A helical protein surface with small and nonpolar side chains set among charged ones poses a double problem. A binder must fit closely enough to exclude water from the nonpolar parts, yet compensate any polar group that it buries along the way. The site considered here, on dihydroneopterin aldolase from Alphaproteobacteria, combined such a helical surface with neighbouring loops, and the binder was a nanobody of 118 residues.

Target sequence: MIRKQRSIAVENLVVSASIGIYPHEHEAPQRVRLSFDAEVALPDSLSDDFSNVLSYEVFVNTARAMMLEGHFNLLETLVDELADRVFSDTRMISLRVKGEKLDVFEDAESASVTVTLSREP

Starting nanobody: QVQLQESGGGLVQPGGSLRLSCAASGSTSNIKIMGWYRQVPGKERELVATIFSDGKTGFADSARGRFTISRGNAKNTVYLQMNNLKPEDTAVYYCWSNLLNVPSPDTWGQGTQVTVSS

Predicted starting complex, target first:
């Protein structure tokens, strides 16, 4: 019997986020790069019908909507809340969300937080 | 399937108010996000206001303080109250929901025109 597993992903989505604890971070938005990878349940029948799949648009739409909520002090909070909201769809078996601040250090590409969620058996 | 119907647009003078309504029909029990985009011809759509199923709301900087968003009692209706309207608020306003597992075009409603002019 062939076992099939399906993942959906969005890689390197850049958003403008109001984030950070320092005074200068309240003055202007920063670039945050988001990556999502999720294992999803297989439908009973696909039939080339979009209603049978979980769309990767959920990652982008949730992220963009969250950027309107105001200021986040911690990247951890932003990533945790983003992951929790995305993972609310039970067709999603596991989820990894990575958030990166791109402008923190001159000599590092990013500083990041990654959250992994899974449903218990 | 979910269908979205916008209403409440119109012509208003600067400083005026409008209330937009969006009614979702069909299989609405799993709506997680609802909100409003607007589009000026020739420009990309701008996300203006959102409301999550847990009740948290968000607003674009251009709308914050002037607009509010709420759900109706049945939770399948969303209202956008727009106060102190400005000419730059002139656009087609689209109701939106993330319920459909489809690309962006299929999640948009028909839109309702808001025109703010003296």
């Amino acid at each position: 019997m062939i076992r099939k597993q399906r993942s959906i992903a969005v890689e390197n989505l850049v958003v403008s986020a109001s984030i950070g604890i320092y005074p200068h971070e309240h003055e202007a938005p920063q670039r945050v790069r988001l990556s999502f990878d999720a294992e999803v349940a297989l439908p009973d029948s696909l039939s080339d019908d979009f209603s049978n799949v979980l769309s990767y648009e959920v990652f982008v739409n949730t992220a963009r909507a969250m950027m309107l909520e105001g200021h986040f002090n911690l990247l951890e909070t932003l990533v945790d809340e983003l992951a929790d909201r995305v993972f609310s769809d039970t067709r999603m078996i596991s989820l990894r969300v990575k958030g990166e601040k791109l402008d923190v250090f001159e000599d590092a590409e990013s500083a990041s937080v990654t959250v992994t969620l899974s449903r218990e058996p | 399937q979910v269908q979205l119907q916008e209403s409440g647009g119109g012509l208003v003078q600067p400083g005026g108010s409008l209330r937009l309504s969006c009614a979702a029909s069909g299989s609405t029990s799993n709506i997680k996000i609802m909100g409003w985009y607007r589009q000026v011809p020739g420009k990309e759509r701008e996300l203006v206001a959102t409301i999550f199923s847990d009740g948290k709301t968000g607003f674009a900087d251009s709308a914050r303080g002037r607009f509010t968003i709420s759900r109706g009692n049945a939770k399948n209706t969303v209202y956008l109250q727009m106060n102190n309207l400005k000419p730059e608020d002139t656009a087609v306003y689209y109701c939106w929901s993330n319920l459909l597992n489809v690309p962006s075009p299929d999640t948009w409603g028909q839109g309702t025109q808001v025109t703010v002019s003296s």

Residues were numbered sequentially along each chain, without an antibody numbering scheme. All structures and effects on binding came from computation, and none from measurement.

In the starting model, the nanobody's Ile33 in CDR1 lay against target Thr62 and Ala65, and its framework residue Leu47 against target Ala65 and Leu68. In CDR2, Thr50 also met target Ala65, while Phe52 covered target Ala65, Met66, Glu69 and Arg85. The nanobody's Asp54 and Lys56 formed salt bridges with target Arg85 and Glu81, respectively, and its Phe59 shared a main-chain hydrogen bond with target Leu68. From CDR3, Trp96, Asn101 and Val102 reached target Asn61, Arg91 and Phe50, in that order. A script chose the mutations, and each step was made on, and compared with, the current lead, meaning the best design up to that point.

The first step, p.Phe59Trp in CDR2, was predicted to weaken binding greatly. Phenylalanine had bonded to target Leu68 through its backbone, which tryptophan could in principle also do, but the variant could not be placed reliably on the target. The broader indole ring may have been hard to accommodate. The starting design remained the current lead.

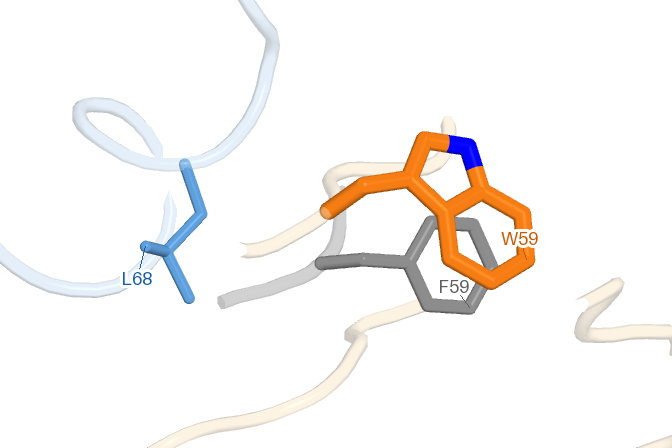
Close-up of p.Phe59Trp near target Leu68, with the old side chain in gray, the new one in orange and target residues in blue. In every panel, a dashed line is a polar contact in that particular model; the text follows the consensus of the predictions, so the two can differ.

Two CDR3 mutations, p.Ser104Asn and p.Asp106Asn, together were predicted to strengthen binding greatly. Position 104 stayed peripheral, grazing target Glu57 and now Phe50. Asp106 had held no lasting contact, whereas Asn106 hydrogen-bonded to target Glu57 and Asn61. Elsewhere, the nanobody's Lys32 engaged target Thr62 and Arg85, and its Ile33 left Thr62. Replacing a carboxylate with an amide plausibly turned repulsion from Glu57 into attraction, although neither mutation was tested alone. Both entered the current lead.

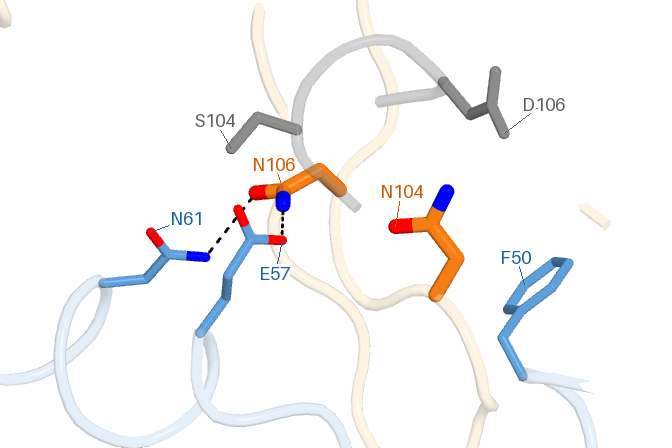
Positions of p.Ser104Asn and p.Asp106Asn near target Phe50, Glu57 and Asn61, with the old binder superposed on the new pose.

In CDR2, p.Ser53Asn was predicted to strengthen binding and was carried forward. Neither serine nor asparagine touched the target consistently, but the adjacent Phe52 gained contact with target Thr62. The effect may have been indirect, through the shape of the loop.

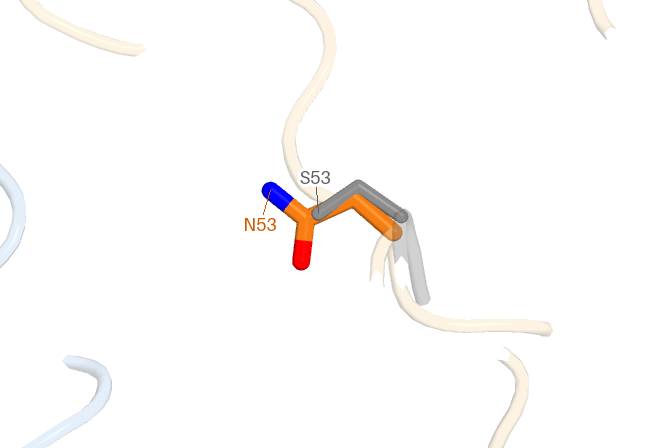
Close-up of p.Ser53Asn, with no target residue near enough to be drawn.

A large predicted weakening of binding followed p.Asn98Phe in CDR3. Asparagine had only brushed target Asn61 and Thr62, and the ring pressed against target Glu57, Val58 and Asn61. However, the nanobody's Lys32 no longer rested on target Thr62 and Arg85, and its Asp54 lost the salt bridge to Arg85. The added bulk seemed to have bought local contact at the expense of the wider fit, and the mutation was dropped.

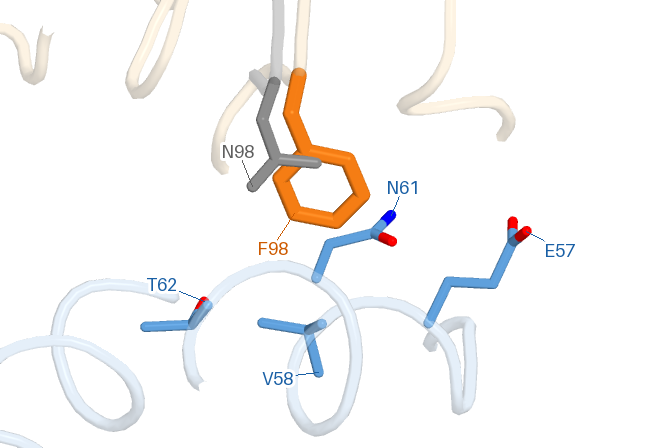
The p.Asn98Phe site with target Glu57, Val58, Asn61 and Thr62.

Further along CDR3, p.Asn101Thr was predicted to weaken binding sharply and was not kept. In the current lead, Asn101 lay against target Asp89, bonded to it through the nanobody backbone, and hydrogen-bonded to both the main chain and side chain of target Thr90. With threonine, no dependable model of the complex emerged. Its shorter, branched side chain probably could not reproduce the geometry of the amide.

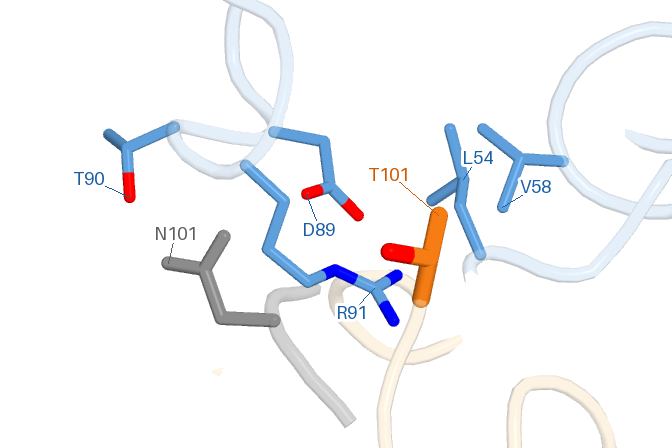
The p.Asn101Thr variant superposed on the earlier pose, near target Asp89, Thr90 and Arg91.

With p.Gly58Tyr in CDR2, binding was predicted to weaken severely, and glycine was retained. It had sat at the edge of contact with target Leu68 and Glu69, while the variant's position on the target was uncertain. A residue with no side chain can allow a close approach, and there may have been no room for a phenol ring.

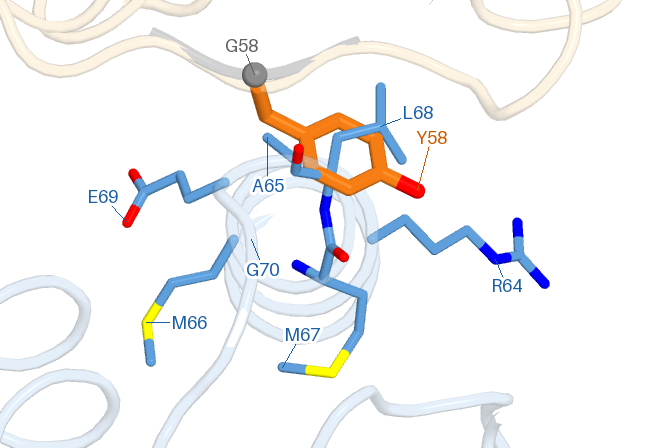
The p.Gly58Tyr variant superposed on the earlier pose, beside target residues Arg64 to Gly70.

The pairing of p.Lys32Gln in CDR1 with p.Asn106Tyr in CDR3 left predicted binding about the same. Glutamine preserved the lysine's hydrogen bond to the backbone of target Arg85 but lost its bond to target Thr62 and its close fit against both. Tyrosine still bonded to target Glu57 and also leaned on it, while giving up target Asn61. Both mutations may have been neutral, or their effects may have cancelled. Neither was adopted.

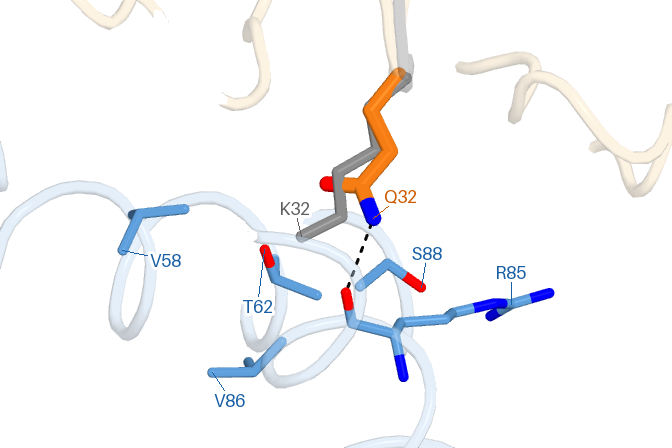
Close-up of p.Lys32Gln near target Val58, Thr62, Arg85 and Ser88.

The CDR3 mutation p.Asn101Gly was predicted to weaken binding greatly and was set aside. The hydrogen bonds to target Asp89 and Thr90 disappeared, leaving glycine only marginally near target Val53, Asp89 and Arg91. The nanobody's Lys32 also lost its hold on target Thr62 and the Arg85 backbone, although its Pro105 gained contact with target Glu57. Taken with the threonine result, this suggested that the asparagine amide anchored CDR3 to the target loop.

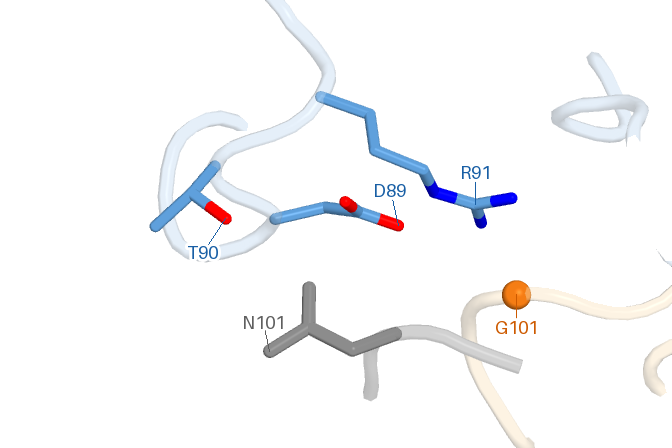
The p.Asn101Gly site with target Asp89, Thr90 and Arg91.

Predicted binding weakened steeply with p.Pro105Gln, also in CDR3. Proline had rested on target Ser55 and Val58, and the glutamine variant found no well-defined placement. The ring offered a compact nonpolar surface and restrained the backbone, and either property may have mattered. The current lead was unchanged.

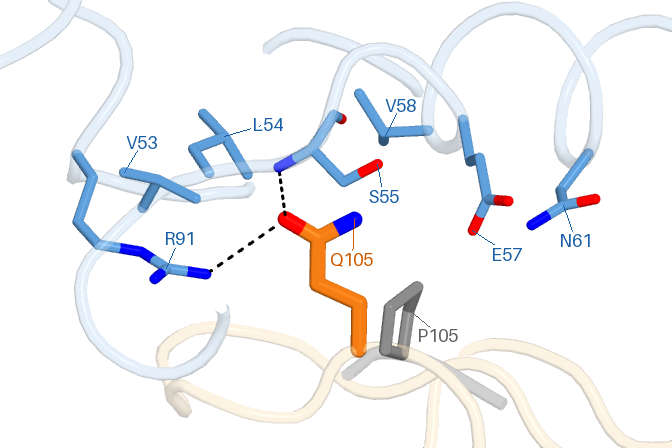
Close-up of p.Pro105Gln near target Ser55, Glu57, Val58 and Asn61.

At the same position, p.Pro105Lys was predicted to weaken binding heavily and was discarded. Again no trustworthy complex replaced the one in which proline met target Ser55 and Val58. A positive charge near target Glu57 apparently could not compensate, and both results were consistent with a preference for a small, rigid residue.

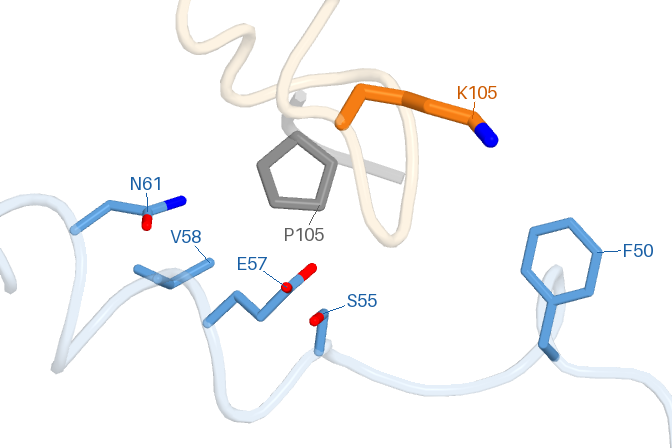
The p.Pro105Lys variant superposed on the earlier pose, near target Ser55, Glu57 and Val58.

Back in CDR2, p.Phe59Arg made little difference to predicted binding, and phenylalanine stayed. The main-chain hydrogen bond to target Leu68 survived. The nanobody's Leu47 gained contact with target Arg64, while its Asn101 fitted less closely against target Asp89. Tolerance of such different chemistry suggested that position 59 contributed mainly through its backbone.

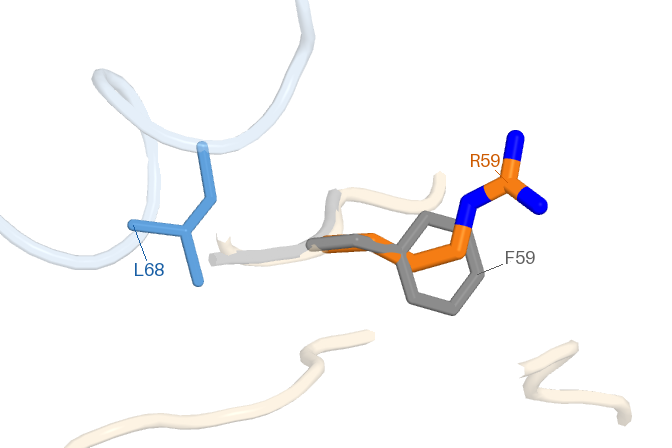
Close-up of p.Phe59Arg with target Leu68.

The next step, p.Thr50Lys in CDR2, was predicted to weaken binding drastically and was not pursued. Threonine had fitted against target Ala65, whereas the lysine variant could not be positioned with any certainty. A long, charged side chain was probably a poor match for a spot facing an alanine methyl group.

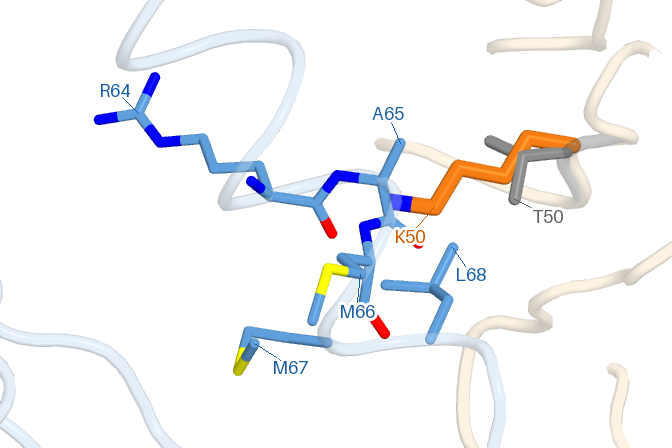
The p.Thr50Lys variant superposed on the earlier pose, beside target residues Arg64 to Leu68.

Predicted binding was essentially unchanged by p.Phe59Tyr, which was not adopted. Tyrosine made the same main-chain bond to target Leu68, and its hydroxyl added no contact. Since tyrosine and arginine were both accepted, the difficulty with tryptophan may have lain in the width of its rigid, fused rings.

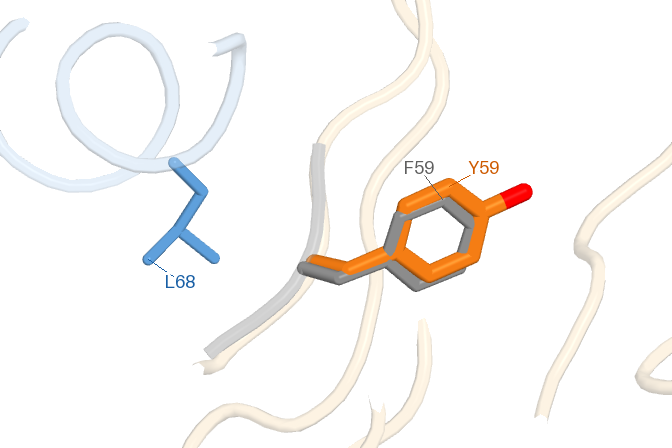
Close-up of p.Phe59Tyr with target Leu68.

In CDR1, p.Lys32Leu was predicted to strengthen binding, and the variant became the current lead. Lysine had hydrogen-bonded to target Thr62 and the Arg85 backbone and lain against both residues, whereas leucine only skimmed them. The contacts therefore did not explain the gain. Removing a positive charge near Arg85 might have helped, but uncharged glutamine had brought no gain when paired with p.Asn106Tyr.

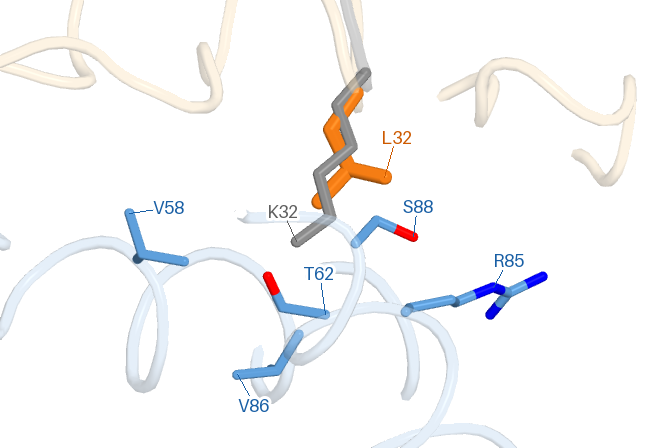
Close-up of p.Lys32Leu near target Val58, Thr62, Arg85 and Ser88.

The neighbouring mutation p.Ile33Val had no appreciable effect on predicted binding, so isoleucine remained. The shorter valine nearly lost touch with target Ala65, but the nanobody's Leu32 settled onto target Thr62 and Arg85, and its Asn98 hydrogen-bonded to Thr62. These adjustments may have offset the missing carbon.

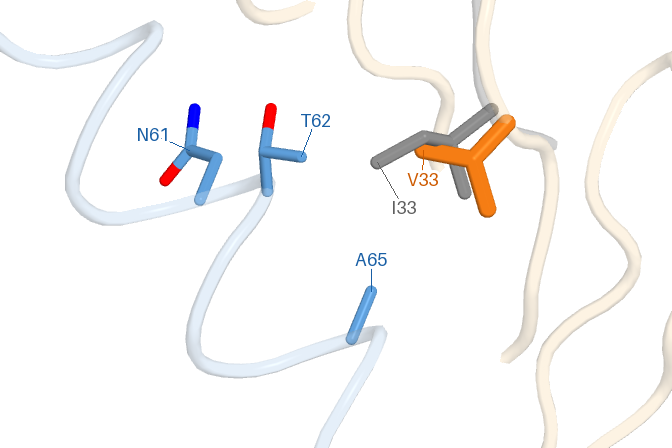
The p.Ile33Val site with target Asn61, Thr62 and Ala65.

Binding was predicted to weaken with p.Leu32Pro, and leucine was kept. Proline lost even the light contact with target Thr62 and Arg85. The nanobody's Ile33 and Asn98 gained contacts with target Thr62, but its Phe52 left that residue, its Lys56 drew back from target Glu69, and its Asp54 came near the like-charged target Glu81. Proline's backbone constraint may have shifted CDR1 and, with it, CDR2.

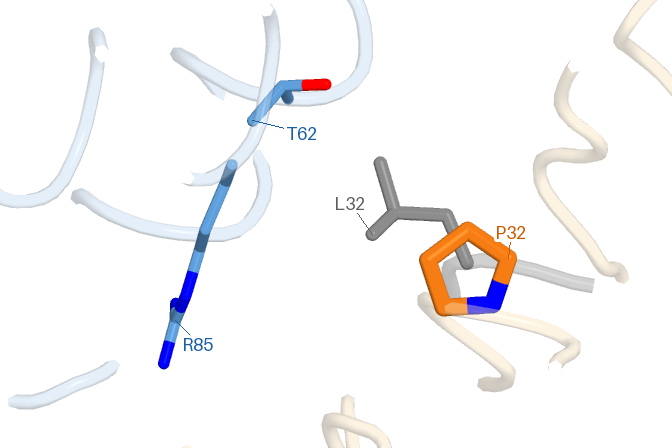
Close-up of p.Leu32Pro with target Thr62 and Arg85.

Combining p.Leu32Ile in CDR1 with p.Phe52Leu in CDR2 was predicted to weaken binding greatly, and neither was retained. Ile32 made no persistent contact. Phe52 had spanned target Thr62, Ala65, Met66, Glu69 and Arg85, but Leu52 reached only Arg85, and the nanobody's Asp54 lost its salt bridge to that residue. Loss of the broad aromatic face was the likelier cause, although the mutations were not separated.

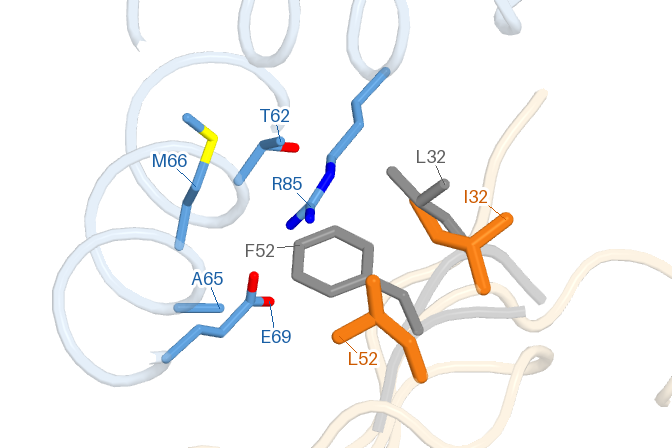
Positions of p.Leu32Ile and p.Phe52Leu with target Thr62, Ala65, Met66, Glu69 and Arg85.

With p.Ile33Thr in CDR1, predicted binding stayed about level, and the current lead stood. Like valine, threonine only grazed target Ala65, while the nanobody's Leu32 closed on target Thr62 and Arg85 and its Asn98 bonded to Thr62. The position seemed to accept smaller branched residues, whether polar or not.

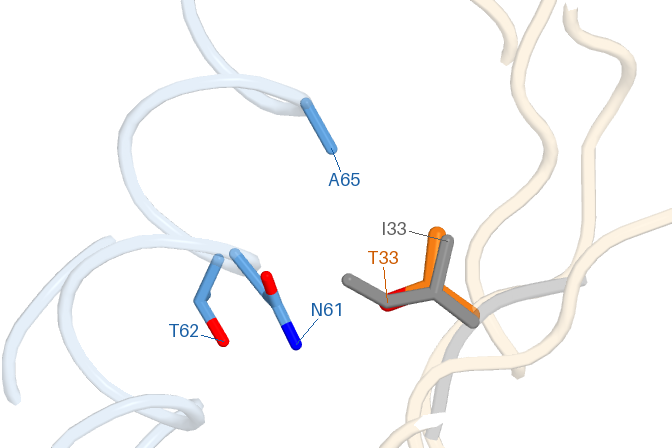
The p.Ile33Thr site with target Asn61, Thr62 and Ala65.

The CDR2 pair p.Phe52Tyr and p.Gly58Leu was predicted to weaken binding severely and was left behind. Phe52 had covered the patch around target Ala65 and Met66, and Gly58 had skirted target Leu68 and Glu69, but the variant gave no credible arrangement. Crowding at position 58 would agree with the earlier tyrosine result there, though a buried hydroxyl at position 52 could also have contributed.

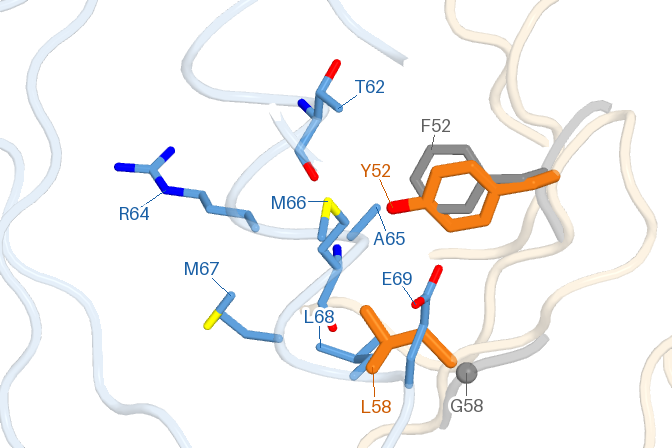
The p.Phe52Tyr and p.Gly58Leu variant superposed on the earlier pose, near target Thr62 and Arg64 to Glu69.

The best design overall carried p.Lys32Leu, p.Ser53Asn, p.Ser104Asn and p.Asp106Asn. It was predicted to bind far more strongly than the starting nanobody, and its interface was modelled with confidence.

Final nanobody: QVQLQESGGGLVQPGGSLRLSCAASGSTSNILIMGWYRQVPGKERELVATIFNDGKTGFADSARGRFTISRGNAKNTVYLQMNNLKPEDTAVYYCWSNLLNVPNPNTWGQGTQVTVSS

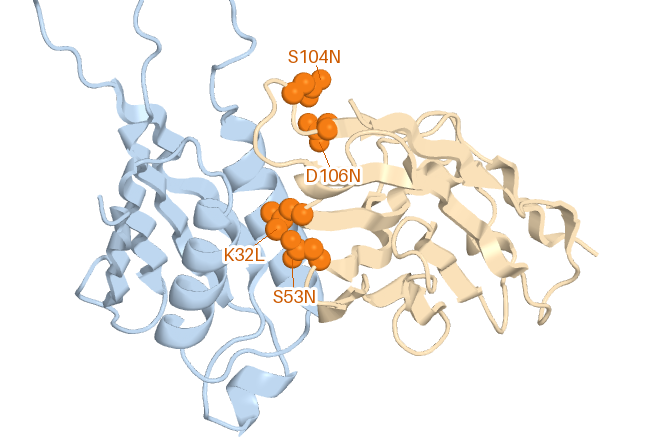
The whole final complex, with the target in pale blue, the nanobody in pale orange and side chains that differ from the start as orange spheres.

Across the target helix bearing Ala65, the predictions favored a close fit by CDR2: Phe52 spread over the surface, a compact Thr50, and glycine at position 58. The nanobody's Asp54 and Lys56 flanked this patch, paired in the final model with target Arg85 and Glu69, respectively, though neither was mutated. Nanobody position 59 supplied a backbone bond to target Leu68 and accepted phenylalanine, tyrosine or arginine. Asparagine was preferred to serine at position 53. In CDR1, leucine was preferred to lysine or proline at 32, and isoleucine, valine and threonine served about equally at 33.

In CDR3, the predictions favored the Asn101 amide at the target's Asp89 and Thr90 loop, a rigid Pro105 against target Ser55 and Val58, and, together with Asn104, an uncharged hydrogen-bond donor at 106 facing target Glu57 and Asn61. They argued against bulk at nanobody positions 50, 58 and 98, tryptophan at 59, shortening Asn101, and exchanging Pro105 for a long, flexible side chain.